# Designing a minibinder for a UPF0261 protein

The target is a UPF0261 domain-containing protein from Clostridium fessum, possibly just one domain of it. Its binding site runs along strands and their connecting loops, with helices on either side.

Target sequence: MGIPSLICPGGIDFACLSKEDFFDDEDQRGFVWHSKDYLTHTRLWESEILDITKTIVQRVNCAKGVTEIVLPLGGLRTMSRPGEFFFKPDTIKKMRVIFEENLKPEIIFKVFDVNFDDPVFADICSSEMLTLLEIGGLR

The 67-residue starting binder: HKSAVELNIDDTVRKKGKLEIYASGVLIDEDGKIFLLKPVEFPDNDPELEEVDPKDFSFYKFFSSFN

Predicted complex (target, then binder):
């Protein structure tokens, strides 16, 4: 569908999994247990996070409508904040470079120094959505 | 009709040796009606939509529910 789209990458710096789906190197990666969901949140390696980022770029570059990606530099989920278990600021900077270098020029790319789960990020996404509606209306 | 969609890539799940990336989101139409998209594997080909009253919708509450 060719409607204007806002894409917000989050939740790709760790994986959710049950014990039967543990990585072979699960202990080396590190994980957090979430008893309510009976799942672990297991660290992904930087190379894996960057491969996912490249996949996102490939899929977004096929978009047919006006498309924008916003990257929350403050972390991709709550536990990716400074001082939290999944904090990986250098990896996020490398994600930014992948987007900047590989997105088609017609894809709008913006970064904001907030966390994906911050209320401010939700406000930013609302404002960006209104802008995309206006752009789609100009034609 | 003019509309826009927000897709939040909010979950990575490992199953049977594969990583699956999931997105959920919001569609806003030209009349300001808001539809929630149920979580789907990214990219979304056939989203399920549920219209919500804009007065009952909160972007903050929506993002918090995907923690």
């Amino acid at each position: 569908m060719g409607i204007p789209s806002l894409i917000c990458p989050g939740g790709i710096d760790f994986a959710c999994l049950s014990k039967e789906d543990f990585f072979d190197d699960e202990d080396q990666r590190g994980f957090v247990w979430h008893s309510k969901d009976y799942l672990t949140h297991t660290r992904l390696w930087e190379s894996e996070i960057l491969d996912i980022t490249k996949t996102i770029v490939q899929r977004v570059n096929c978009a047919k409508g006006v498309t924008e990606i916003v990257l929350p530099l403050g972390g991709l989920r709550t536990m990716s904040r400074p001082g939290e278990f999944f904090f990986k600021p250098d990896t996020i900077k490398k994600m930014r470079v992948i987007f900047e270098e590989n997105l088609k020029p017609e894809i709008i790319f913006k970064v904001f120094d907030v966390n994906f789960d911050d209320p401010v990020f939700a406000d930013i996404c609302s404002s960006e959505m209104l802008t995309l509606l206006e752009i789609g209306g100009l034609r | 009709h003019k509309s826009a969609v927000e897709l939040n890539i909010d979950d990575t799940v490992r199953k049977k040796g594969k990583l699956e990336i999931y997105a959920s989101g919001v569609l806003i139409d030209e009349d300001g009606k808001i539809f929630l998209l149920k979580p789907v594997e990214f990219p979304d080909n056939d989203p399920e939509l549920e219209e919500v009253d804009p007065k009952d919708f909160s972007f903050y509450k929506f993002f918090s529910s995907f923690n």

The binder's first strand lies along target Pro4 to Cys16, pairing backbone to backbone. Its second strand and a loop reach the target's helices, while its own helix sits near target Ala122. All structures and binding outcomes here are computed predictions, not measurements. Each trial mutates the current lead, initially the starting design, and only improvements carry forward.

1. What happens when binder Val5 goes to His and Ile9 to Phe? The variant is a far poorer predicted binder. Val5 paired with the backbone of target Pro4 and Leu6, while Ile9 paired with Cys8 and Gly10 and rested against Pro9 and Ile56. The variant cannot be placed reliably. The rings may crowd the paired strands, but either mutation could be responsible.

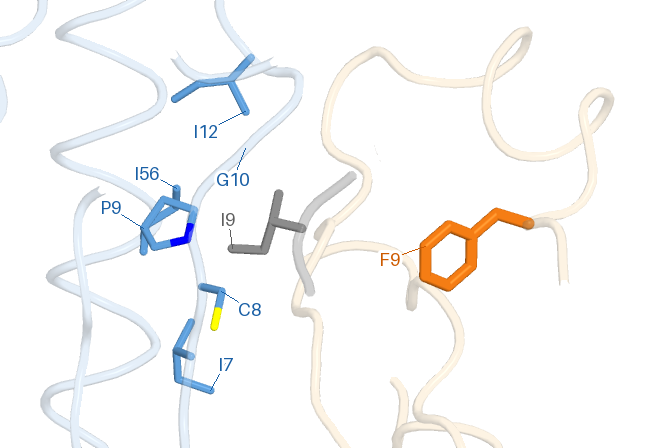
Ile9 to Phe overlaid on the earlier pose, with the old side chain gray, the new one orange and target residues, including Pro9 and Ile56, blue. Here and below, any dashes link polar atoms that lie close in one sampled model; some don't hold up in repeat predictions, and the text doesn't count them.

2. How does the binder fare with Asn8 to Leu and Thr12 to Ile? It becomes a much poorer predicted binder. Asn8 lay against target Phe116, and Thr12 touched Ala15 and hydrogen-bonded to Gly11 and Cys16. Both side chains lose their polar groups, but without a dependable pose the cause stays open.

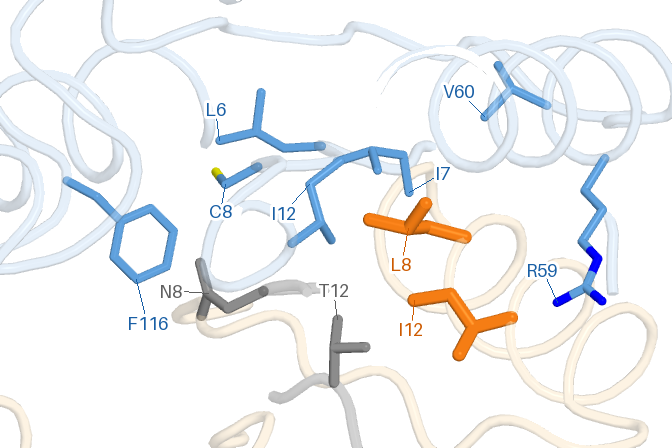
Thr12 to Ile and Asn8 to Leu overlaid on the earlier pose, with target Cys8, Ile12 and Phe116.

3. What about binder Val5 to Lys with Arg14 to Ser? This is a far poorer predicted binder, with no clear placement. Val5 sat against target Ser5, while Arg14 reached across Leu17 and Phe23 to the backbone of Asp21 and Phe22. Serine is probably too short for that job, though the new charge at position 5 may also matter.

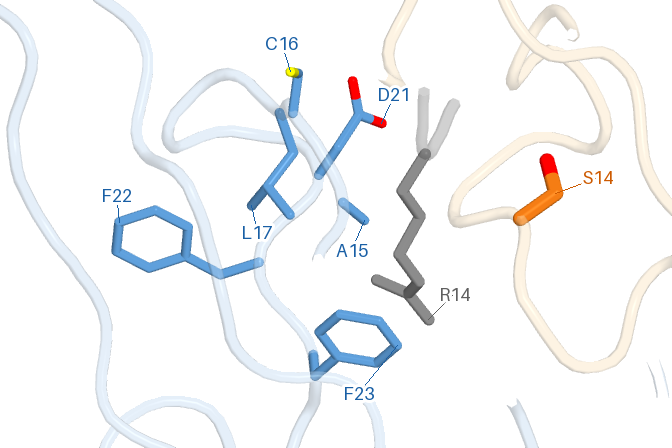
Arg14 to Ser overlaid on the earlier pose, near target Leu17, Asp21 and Phe23.

4. What do binder Glu6 to Asp and Ile9 to Thr do? They make a poorer predicted binder. Glu6 lay along target Leu6, Cys8 and Met129, and Ile9 against Pro9 and Ile56. Both replacements offer less hydrocarbon to these nonpolar neighbours, a plausible cost, although the new pose is too uncertain to confirm it.

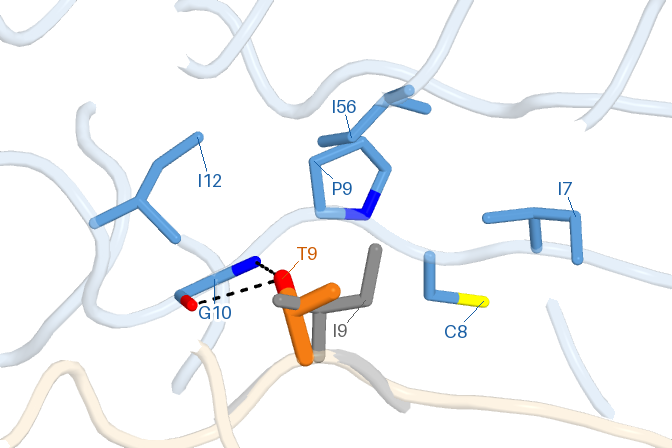
Ile9 to Thr beside target Ile7, Pro9 and Ile56.

5. What follows from binder Phe42 to Met and Phe63 to Met? The result is a far better predicted binder and becomes the current lead. Met63 keeps target Ala122 and Cys125 and adds Phe116, Phe121 and a backbone hydrogen bond to Arg77, perhaps because a flexible chain fits where a ring cannot. Met42 only grazes target Arg59, giving up Ile7 and Ile56. Neither mutation is tested alone.

Part of the binder's first strand also slips by one residue. Asn8 and Asp10 take over the backbone pairing from Leu7 and Ile9, and Val5 replaces Ala4 against target Met129.

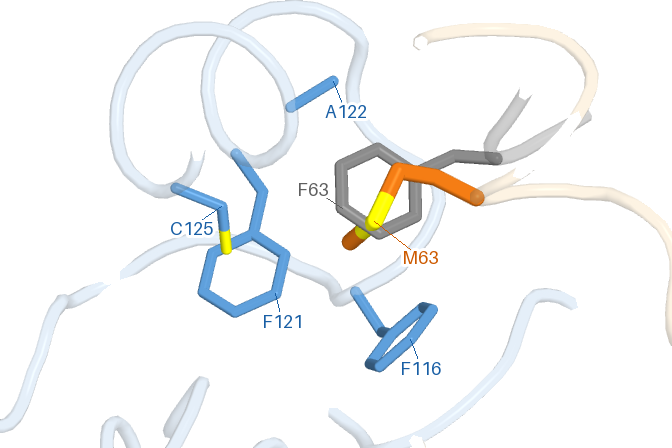
Phe63 to Met among target Phe116, Phe121, Ala122 and Cys125.

6. How does this lead respond to Leu7 to Glu and Asp10 to Tyr? It turns into a much poorer predicted binder, with no settled pose. Binder Leu7 covered target Leu6 and Met129, a greasy patch unlikely to welcome a charge. Tyrosine also cannot make Asp10's salt bridge to target Arg59, though this trial does not show whether that matters.

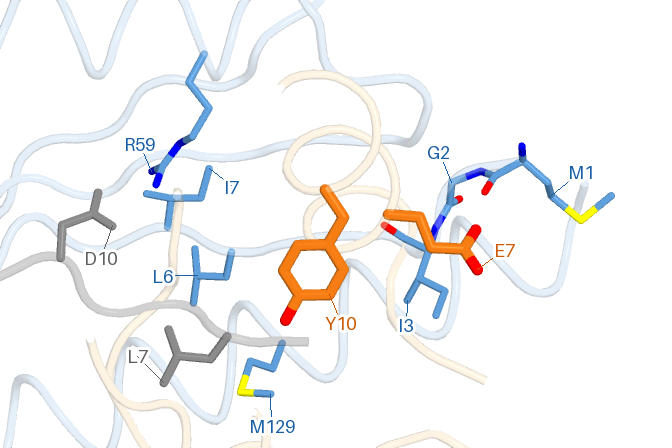
Asp10 to Tyr and Leu7 to Glu overlaid on the earlier pose, with target Leu6, Arg59 and Met129.

7. What if binder Asn8 goes to Leu, Thr12 to Trp and Phe66 to Tyr? A far poorer predicted binder results. Asn8 paired with target Leu6 and Cys8, Thr12 nestled among Ala15, Leu44 and Ile52, and Phe66 touched Cys16. Tryptophan may be too large for threonine's niche, but there is no trustworthy pose to check.

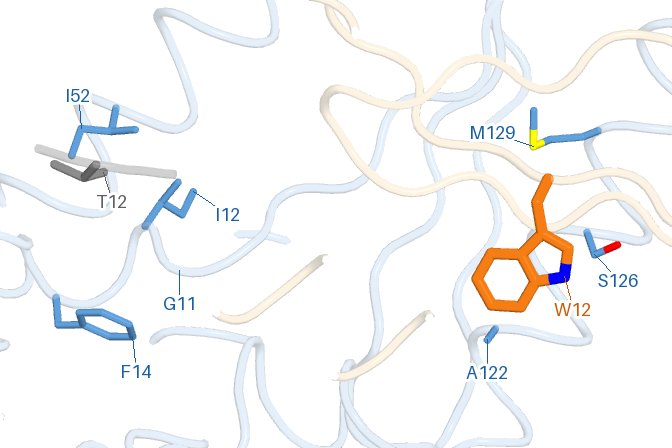
Thr12 to Trp overlaid on the earlier pose, with target Gly11, Phe14 and Ile52.

8. Where do binder Leu7 to Thr and Val13 to Arg take the design? It becomes a far poorer predicted binder. Position 13 only brushes target Cys16 either way. Thr7 trades leucine's packing against target Leu6 and Met129 for backbone bonds to Leu6 and Cys8, and binder Ala4 displaces Val5 at Met129. The strand seems to slide back, suggesting that leucine helps hold the newer alignment.

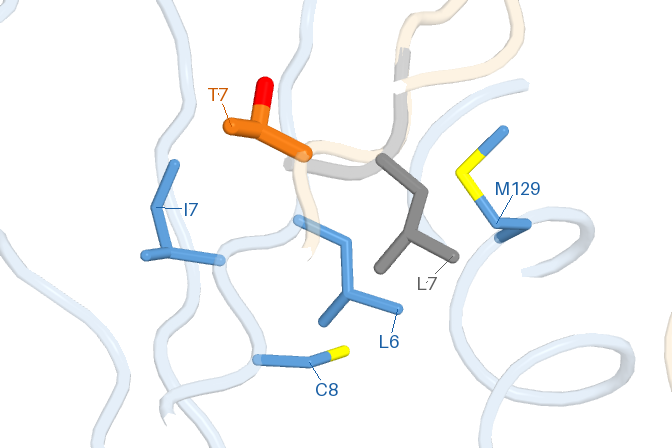
Leu7 to Thr beside target Leu6, Cys8 and Met129.

9. What comes of binder Ile9 to Glu, Asp11 to Asn and Asn67 to Thr? Together they give a much poorer predicted binder that cannot be positioned with confidence. Ile9 leaned on target Phe116, Asp11 formed a salt bridge with Arg77, and Asn67 hydrogen-bonded to Asp117. A carboxylate against the aromatic ring is one possible cause.

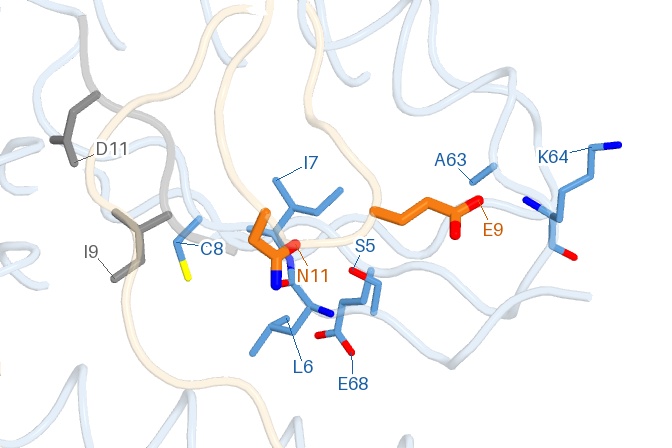
Asp11 to Asn and Ile9 to Glu overlaid on the earlier pose, with target Ser5 through Cys8.

10. How do binder Asp10 to Leu, Asp11 to Tyr and Thr12 to Ile work together? They make a better predicted binder, and all are kept. Leu10 meets target Ile7 and Ile56 and extends its backbone pairing to Gly11, against which Tyr11 rests. Binder Ile12 keeps threonine's packing partners and adds the target's own Ile12. The salt bridges to target Arg59 and Arg77 disappear, so nonpolar burial may outweigh them. Thr12 to Ile also featured in trial 2, with a different partner mutation and strand alignment.

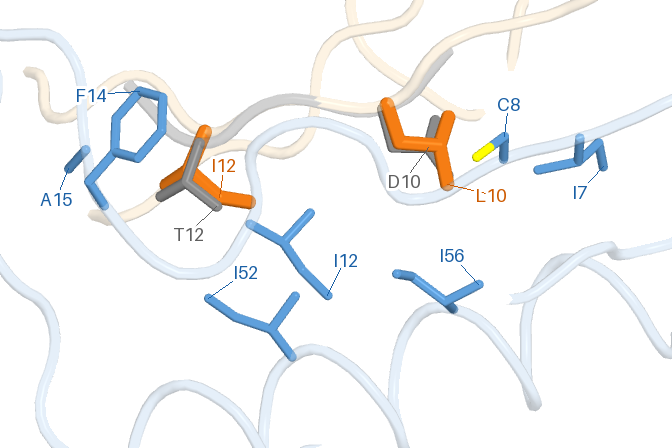
Thr12 to Ile and Asp10 to Leu among target Ile7, Ile12, Ile52 and Ile56.

11. What is the effect of binder Leu10 to Thr with Ile28 to Asn? The variant is a far poorer predicted binder. Thr10 still pairs with target Cys8 and Gly10 but loses Ile7, Ile56 and the Gly11 bond. Asn28 scarcely reaches target Met129, which isoleucine covered. Both mutations probably leave hydrophobic surface poorly filled.

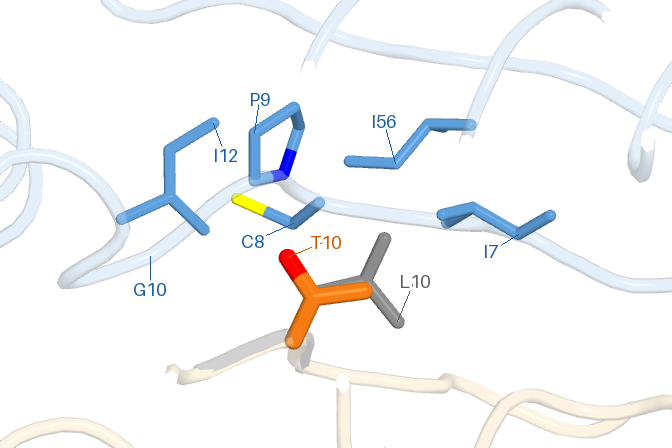
Leu10 to Thr near target Ile7, Cys8 and Ile56.

12. And binder Arg14 to Lys with Phe59 to Met? This better predicted binder becomes the current lead. Lys14 keeps target Cys16, Asp21 and Phe23, dropping a hydrogen bond to Phe22 and gaining contact with Leu17. Met59 retains only target Ala122, losing Cys125, Ser126 and Met129. These contacts do not clearly explain the gain.

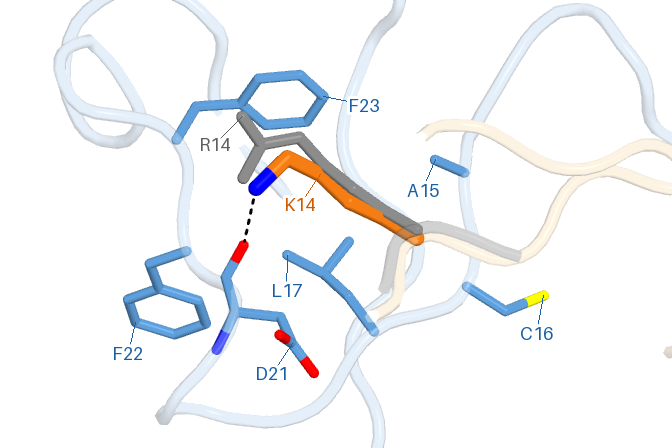
Arg14 to Lys beside target Leu17, Asp21, Phe22 and Phe23.

13. What happens with binder Leu19 to Gln and Asn67 to Trp? Predicted binding is about the same, so the current lead stays. Trp67 settles against target Cys16, Leu39 and His41 and bonds through its backbone to Arg77, where asparagine made only glancing contacts. Gln19 largely lets go of target Phe23 and Leu44. A gain and a loss may cancel.

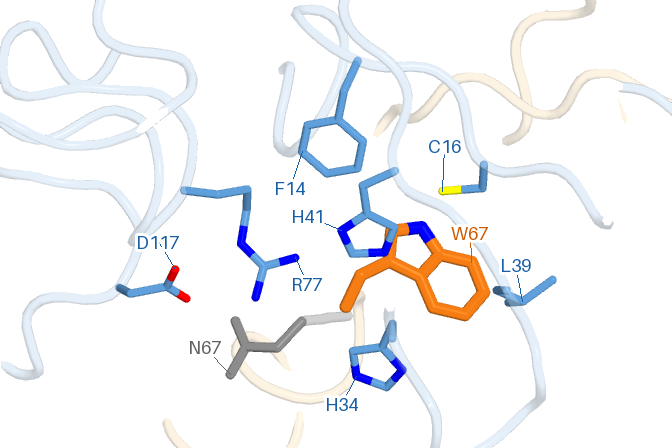
Asn67 to Trp near target Cys16, Leu39, His41 and Arg77.

14. How do binder Met42 to Phe and Phe66 to Leu fare? The pair yields a better predicted binder and carries forward. Met42 touched only target Arg59, whereas the restored ring also reaches Ile7 and Val60. Position 66 keeps its backbone bond to target Arg77. The broader packing may help, but its effect cannot be separated from that of Leu66.

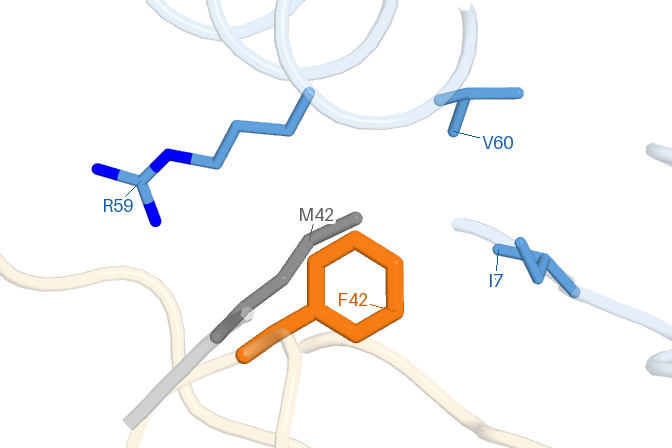
Met42 to Phe against target Ile7, Arg59 and Val60.

15. What do binder Leu10 to Phe and Met63 to Ile bring? They give a poorer predicted binder. Phe10 keeps leucine's packing partners but loses the backbone bond to target Gly10, and binder Phe42 leaves Val60. Ile63 no longer reaches target Phe121, and binder Ser64 loses its bond to Arg77. The ring may be too bulky, the branched chain too short, or both.

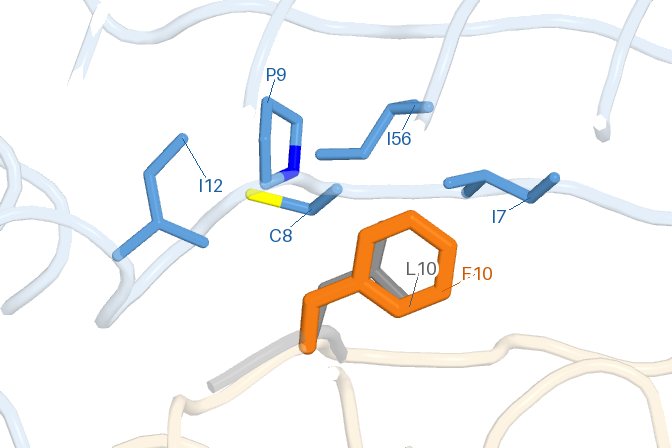
Leu10 to Phe among target Ile7, Pro9 and Ile56.

16. What about binder Glu6 to Tyr, Lys14 to Pro and Lys15 to Asn? The variant is a comparable predicted binder and is not kept. Tyr6 preserves the strand pairing and adds target Ile3. Pro14, lacking a backbone NH, rests on target Ala15 and Leu17 but loses Phe23 and the bonds to Cys16 and Asp21. Position 15 had little contact to lose. New packing may offset the missing bonds.

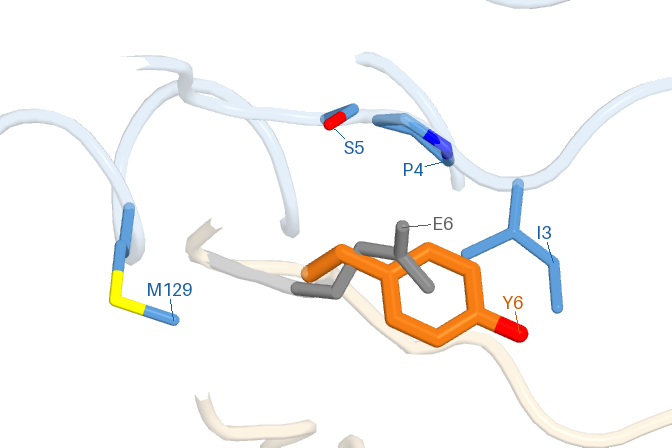
Glu6 to Tyr beside target Ile3, Pro4 and Ser5.

17. How does the binder take Glu30 to Asp and Tyr60 to Asn? Predicted binding is essentially unchanged, and the current lead stands. Either acid at position 30 merely skims target Leu133. Asn60 keeps target Pro119 but loses Ala122, suggesting that the tyrosine ring contributes little.

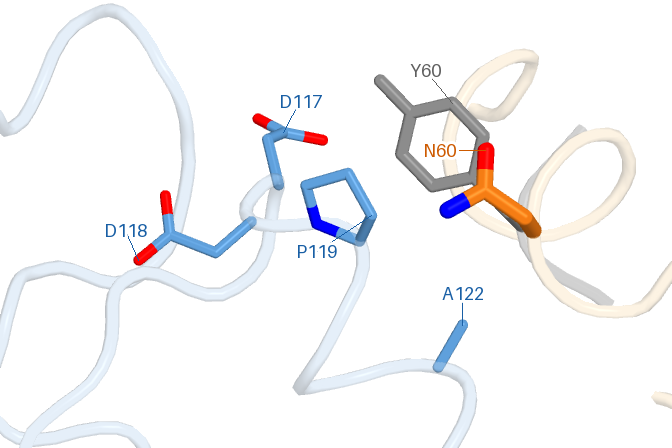
Tyr60 to Asn near target Pro119 and Ala122.

18. What results from binder Leu7 to Phe, Leu10 to Phe and Met59 to Asn? This is a far poorer predicted binder. Phe7 loses target Met129 and only skirts Leu6. Phe10 still touches the target strand but loses Ile56 and its backbone bonds, while Asn59 leaves Ala122. Binder Asn8, Met63 and Ser64 lose contacts too, so the larger rings may be disturbing the wider fit.

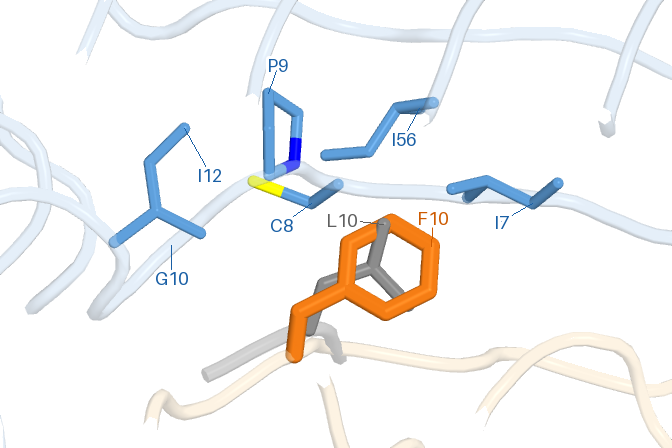
Leu10 to Phe with target Ile7, Cys8, Pro9, Ile12 and Ile56.

The best design is the lead from trial 14, a far better predicted binder than the start, with a confidently modelled interface. It carries Asp10 to Leu, Asp11 to Tyr, Thr12 to Ile, Arg14 to Lys, Phe59 to Met, Phe63 to Met and Phe66 to Leu.

Its sequence: HKSAVELNILYIVKKKGKLEIYASGVLIDEDGKIFLLKPVEFPDNDPELEEVDPKDFSMYKFMSSLN

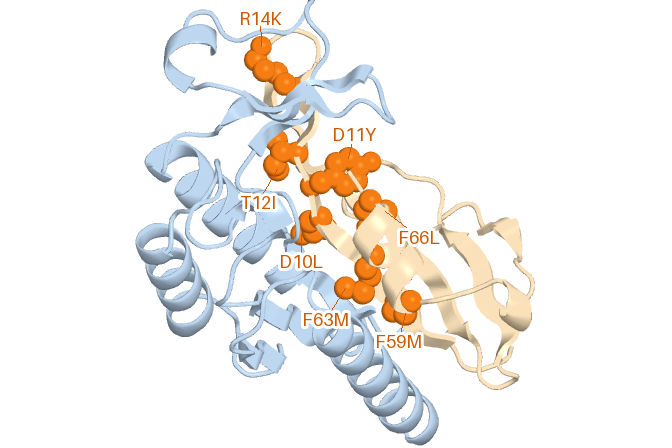
The final complex, with the target pale blue, the binder pale orange and side chains that differ from the start as orange spheres.

What does this target want from a binder? Mutations always came in groups, so individual preferences are inferences. The predictions favor a strand that pairs with the target backbone through binder positions 6, 8, 10, 12 and 14, with medium-sized aliphatic side chains on both faces. On one face, Val5, Leu7 and Ile9 cover target Leu6, Phe116 and Met129. On the other, Leu10 and Ile12 fill the surface around target Ile7, Ile52 and Ile56.

Around that strand, the predictions favor a long, flexible Met63 reaching target Phe121, Phe42 against Ile7 and Val60, a nonpolar residue at 28 for Met129, and Lys14 along Leu17 and Phe23. Binder positions 15, 30 and 60 look tolerant. The things to avoid are polar or charged replacements at 7, 9 and 28, small polar residues at 10, and bulky aromatic rings at 7, 9, 10 and 12.